Client: Which surface of the target does this binder cover?

Consultant: The target is an OmpR/PhoB-type domain-containing protein from Colwellia. The 70-residue minibinder lays two helices and their connecting loop across its N-terminal strand, a phenylalanine-bearing loop and its C-terminal strands. The structures and outcomes here are all computed, not measured.

Client: Here is the target sequence: MLISDKIIIADVEIFPGSREVYCCNRLVTLTGLEFNLLWLLMSDFPQLVTRESIAEHIFKRSLVESNRSINMHISAIRKKLLVNTDKSRIKTFRGEGYVF

And the starting binder: NIKEEFINYYYNIFRNYINQLAYRIIEAIAGREEEDGPIYRRIYRRLARLRERLLRRYLRLLYRVARALA

Modelled complex:
Amino acid sequence: MLISDKIIIADVEIFPGSREVYCCNRLVTLTGLEFNLLWLLMSDFPQLVTRESIAEHIFKRSLVESNRSINMHISAIRKKLLVNTDKSRIKTFRGEGYVF
Amino acid sequence: NIKEEFINYYYNIFRNYINQLAYRIIEAIAGREEEDGPIYRRIYRRLARLRERLLRRYLRLLYRVARALA
């Protein structure tokens, strides 16, 4: 049984067991939903994660109900991951979804 | 059990290594802009399929090795 399933992409490390995220070797503080969303994106990397999938698996609501929350959470994660870098880690495929 | 721990340990090391290679390939070809055009979507799909194939093959190898160690 996996107790710790660390995922590392570039300088971002996510630790599902302890629910910690490090960016450039510094701890990044995320809310519970921000963490779950980032974990989903990093787990599926480099597969695109659709907005429909995020609404269903992260917010447990329809896409229509989740649209604003998706946008806000992606924006928050981006800001928190841009510390010490000028490169974006999350890419938007407009109208479809996101990829790490 | 010891077999499962062996498989998970090496699988995760390989997965993280493959992720780093995929990231560098994407950065070299598509850059790191916040929004990508549809042309680059094919590259992501191809890398995702290749990654899945490599991980599946490596997992099968790990199971074979774990059996031989028993």

Does changing the binder by Asn8Val/Gln20Ile/Glu27Ala make the association less stable?

Consultant: Yes, it is predicted to be far less stable. In the binder's first helix, Asn8 grazes target Leu2, Gln20 rests on target Ile9 and Ala10 and hydrogen-bonds to the latter's backbone, and Glu27 forms a salt bridge with target Lys87. Nonpolar replacements cannot make those polar links, but the variant has no reliable pose, and no single change can be blamed.

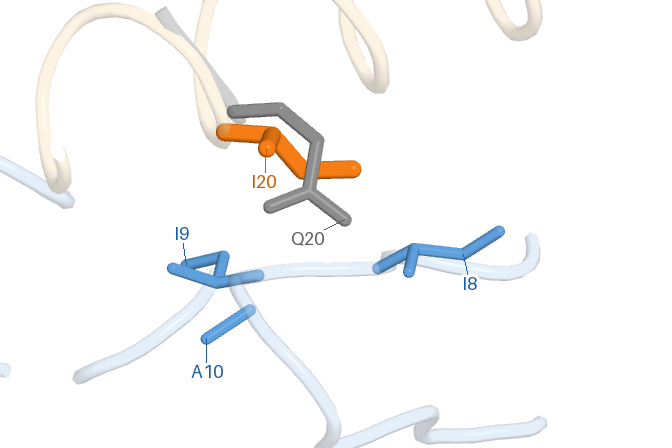
Gln20Ile overlaid on the earlier pose near target Ile8, Ile9 and Ala10, with the old side chain gray, the new one orange and target residues blue. These views use one predicted model apiece and draw its polar contacts as dashes; the description keeps to bonds found in a majority of the models.

Client: Consider Asn8Met/Asn16Gln/Arg41Met. Does it raise, lower or preserve binding?

Consultant: It sharply lowers predicted binding. Binder Asn16 hydrogen-bonds to the backbone of target Lys6 and Ile8, while Arg41, in the second helix, lies against target Leu48 and Phe93 and pairs with target Glu96. Glutamine may be too long, and methionine lacks the charge, but the variant cannot be placed with confidence.

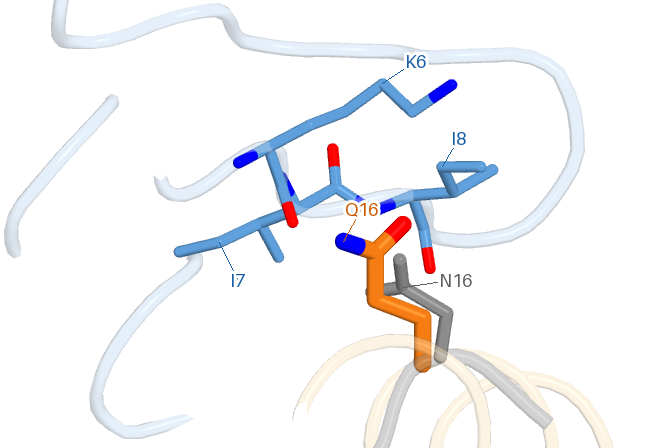
Asn16Gln overlaid on the earlier pose, beside target Lys6, Ile7 and Ile8.

Client: Gain, loss or no change from Arg51Asp?

Consultant: A large predicted loss. Arg51, in the binder's second helix, hydrogen-bonds to the backbone of target Phe45, whereas aspartate only rests against target Pro46. The site probably favors a long hydrogen-bond donor over a short acid.

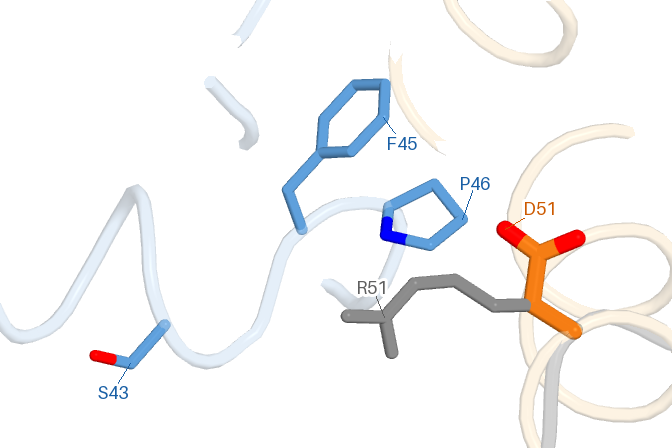
Arg51Asp beside target Ser43, Phe45 and Pro46.

Client: Does Gln20Phe make the association less stable?

Consultant: Yes, predicted stability falls. The ring keeps neither glutamine's packing against target Ile9 and Ala10 nor its backbone hydrogen bond. New contacts, binder Glu35 with target Thr92 and binder Arg41 with target Glu96, apparently fail to compensate.

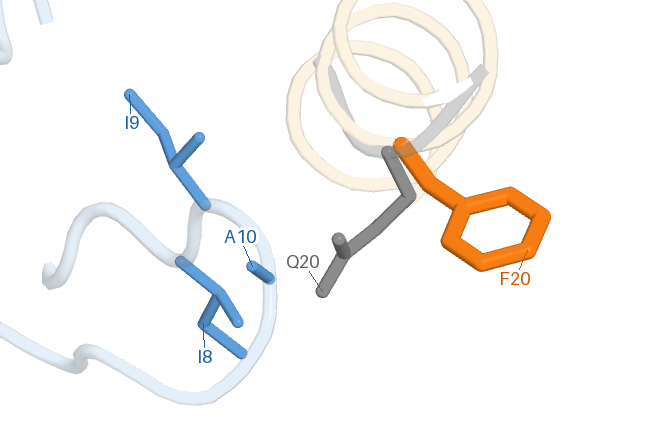
Gln20Phe beside target Ile8, Ile9 and Ala10.

Client: Take Glu4Phe/Tyr23Met/Asp36Glu. Is binding raised, lowered or preserved?

Consultant: Greatly lowered, in the prediction. Originally, binder Glu4 touches target Met1, and binder Tyr23 covers target Ile9, Ala10 and Phe45. Asp36, in the binder's loop, pairs with target Lys91 and bonds backbone to backbone with target Thr92. Losing the ring or lengthening the acid could spoil that fit, but no dependable pose shows how.

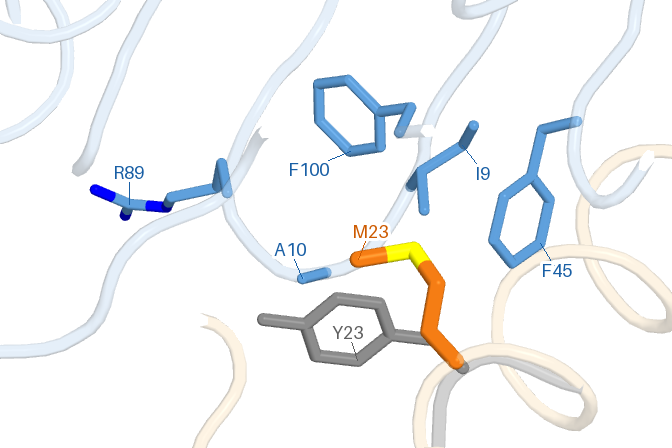
Tyr23Met overlaid on the earlier pose, near target Ile9, Ala10 and Phe45.

Client: Gain, loss or no change from Arg51Lys?

Consultant: A predicted gain, so this replaces the starting binder as the best design so far, and Lys51 carries forward. Lysine keeps the positive charge and the hydrogen bond to the backbone of target Phe45, both missing with aspartate. The contacts don't explain its advantage over arginine.

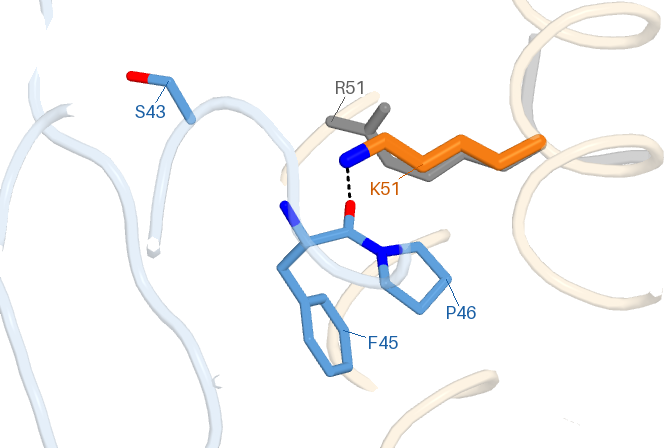
Arg51Lys beside target Ser43, Phe45 and Pro46.

Client: Does Gln20Arg/Asp36Thr/Tyr40Asn destabilize that complex?

Consultant: Yes, the modelled association weakens. Binder Arg20 lets go of target Ile9 and Ala10. Binder Thr36 bonds to the backbone of target Thr92 but lacks the salt bridge that aspartate now makes with target Arg94. Binder Asn40 only skims target Phe93, where tyrosine packs. The pose also shifts, and binder Arg41 and Tyr44 lose hydrogen bonds while other contacts form, so the cause may be shared.

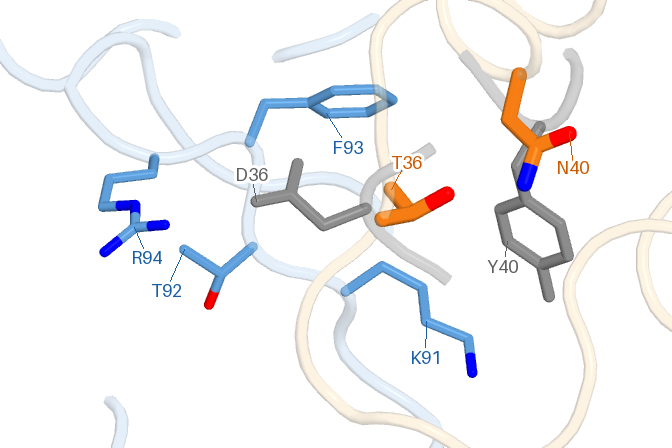
Asp36Thr/Tyr40Asn beside target Lys91, Thr92, Phe93 and Arg94.

Client: Consider Ile18Val. Does it raise, lower or preserve binding?

Consultant: It roughly preserves predicted binding. Neither side chain at this first-helix position steadily touches the target, so losing a methyl group probably matters little. The change isn't kept.

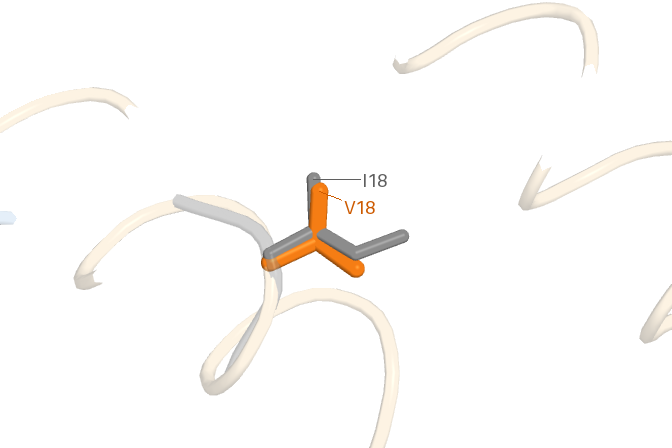
Ile18Val, with no target residue close enough to draw.

Client: Gain, loss or no change from Asn1Ser/Ile13Ala/Ile18Val?

Consultant: Essentially no predicted change, and none is retained. These positions, at the binder's N-terminus and in its first helix, have no lasting target contact before or after, which may explain why smaller residues are tolerated.

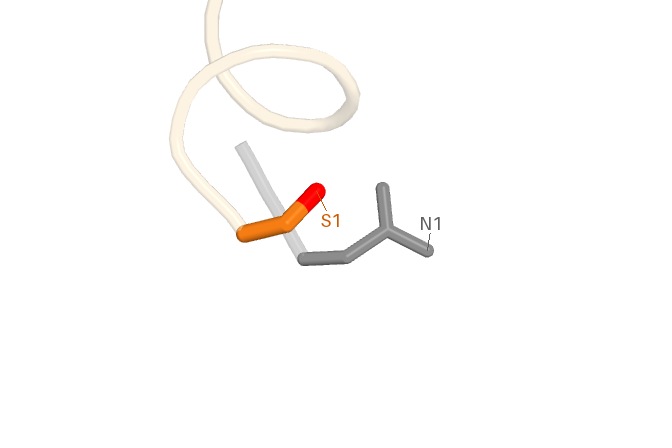
Asn1Ser, with no target residue close enough to draw.

Client: Does Gln20Tyr make the association less stable?

Consultant: No, computed stability is about the same, and glutamine stays. Tyrosine gives up the contacts with target Ile9 and Ala10, and binder Tyr40 leaves target Phe93. Those contacts seem dispensable here, so they don't readily explain the setback with phenylalanine, though that step starts from the Arg51 design.

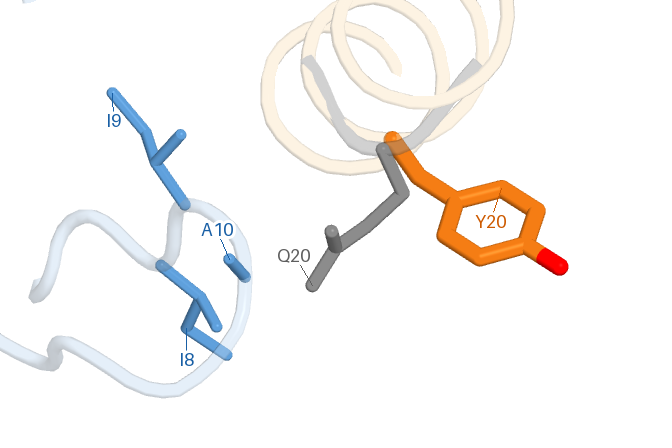
Gln20Tyr beside target Ile8, Ile9 and Ala10.

Client: Take Asn16His/Ile26Asn/Arg41Lys. Does binding rise, fall or hold?

Consultant: It is predicted to fall steeply, with no trustworthy pose. Binder Asn16 bonds to the backbone of target Ile8, binder Ile26 sits against target Phe45, and binder Arg41 engages target Phe93, Arg94 and Glu96. Histidine alters the bonding geometry, asparagine removes hydrophobic surface, and lysine offers fewer hydrogen bonds. Any could contribute.

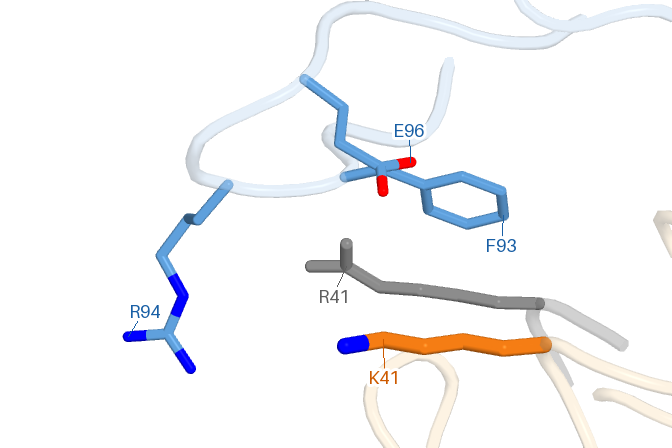
Arg41Lys overlaid on the earlier pose, near target Phe93, Arg94 and Glu96.

Client: Gain, loss or no change from Ala22Glu?

Consultant: A large computed loss. Ala22, in the binder's first helix, nestles against target Phe45. The variant has no convincing placement, plausibly because burying a charged carboxylate against that hydrophobic ring is costly.

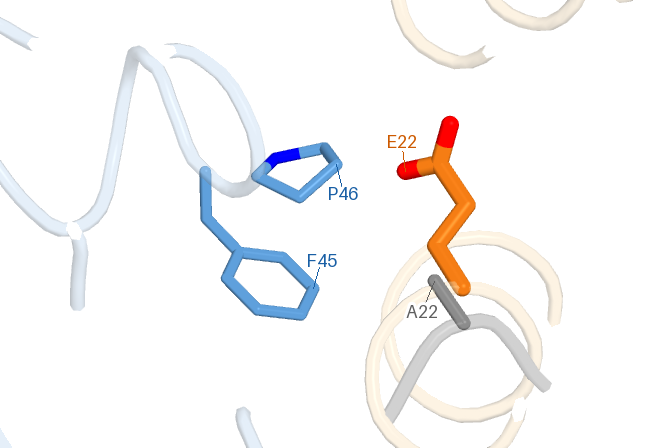
Ala22Glu with target Phe45 and Pro46.

Client: Does Asn12Arg weaken the association?

Consultant: No, predicted stability is about level, so asparagine remains. In the first helix, binder Asn12 hydrogen-bonds to target Asp5, whereas arginine just brushes target Ser4. Binder Tyr44 also loses its hydrogen bond to target Lys91, suggesting that neither bond is essential.

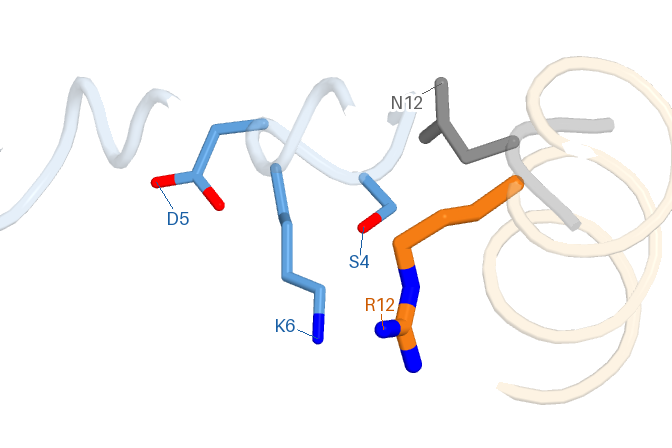
Asn12Arg beside target Ser4, Asp5 and Lys6.

Client: Consider Gln20His/Tyr23Gln/Tyr44Ala. Does it raise, lower or preserve binding?

Consultant: It greatly lowers expected binding and leaves the pose uncertain. Binder Gln20 and Tyr23 meet target Ile9 and Ala10. Tyr44, in the binder's second helix, spans target Pro46, Phe93 and Val99 and hydrogen-bonds to target Lys91 and Phe100. Removing both rings probably strips away much hydrophobic packing, although this step isolates neither.

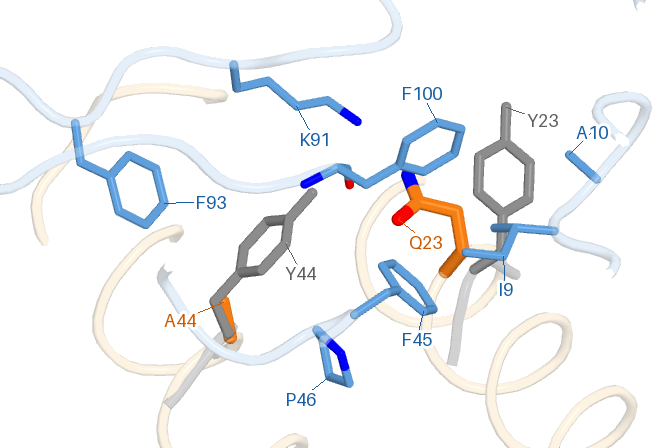
Tyr23Gln/Tyr44Ala overlaid on the earlier pose, near target Ile9, Ala10, Pro46, Lys91 and Phe93.

Client: Gain, loss or no change from Gln20Leu?

Consultant: No appreciable predicted change, and glutamine stays. Leucine has no steady target contact, again suggesting that this design can spare the hydrogen bond to target Ala10.

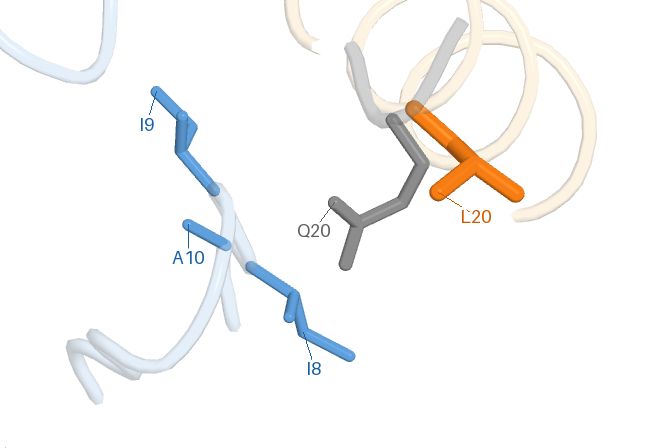
Gln20Leu beside target Ile8, Ile9 and Ala10.

Client: Does Ala22Phe/Tyr40Val/Glu52Lys make the association less stable?

Consultant: No, it is predicted to become more stable, and all three changes are kept. Binder Phe22 reaches target Pro46 as well as Phe45, and binder Val40 meets target Lys91 as well as Phe93. Binder Lys52 grazes target Gln47, where glutamate has no steady contact. In the loop, binder Arg32 gains contacts with target Lys87 and Arg89, while binder Asp36 releases target Arg94. Broader nonpolar packing may help, but no single change can take the credit.

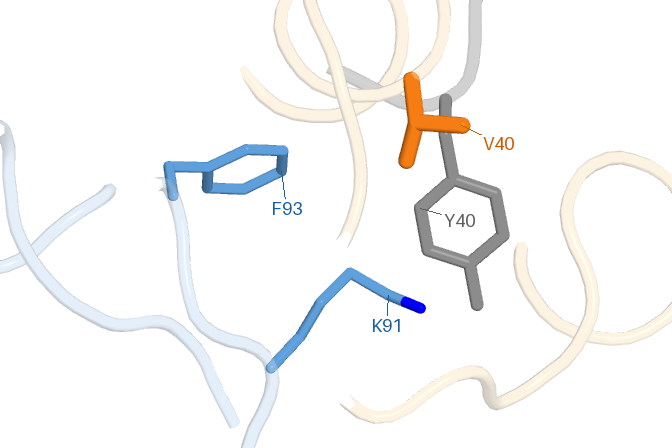
Tyr40Val beside target Lys91 and Phe93.

Client: Which design is best overall?

Consultant: The one carrying Ala22Phe/Tyr40Val/Arg51Lys/Glu52Lys, predicted to bind far better than the start, with a confidently modelled interface: NIKEEFINYYYNIFRNYINQLFYRIIEAIAGREEEDGPIVRRIYRRLARLKKRLLRRYLRLLYRVARALA

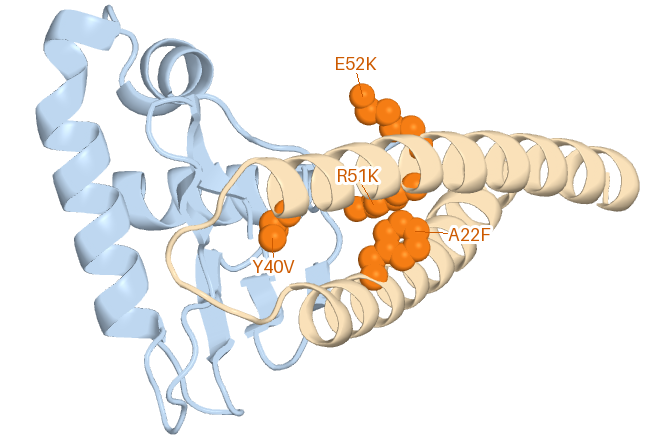
The whole final complex, with the target pale blue, the binder pale orange and side chains that differ from the start as orange spheres.

Client: What does this target want from a binder?

Consultant: The predictions favor nonpolar cover for target Phe45, supplied by binder Phe22 and Ile26, and a positive hydrogen-bond donor at binder position 51, preferably lysine. Single changes give the clearest warnings: avoid glutamate at 22 and aspartate at 51.

Combined changes suggest, less firmly, keeping binder Asn16 and Tyr23 along the target's N-terminal strand, binder Tyr44 and Arg41 around target Phe93 and Glu96, and binder Asp36 facing the target's basic residues. Valine suffices at binder position 40 in the best design.

Binder positions 1, 12, 13 and 18 tolerate the substitutions tried. Position 20 accepts leucine or tyrosine without benefit, but phenylalanine there lowers the starting design's predicted binding.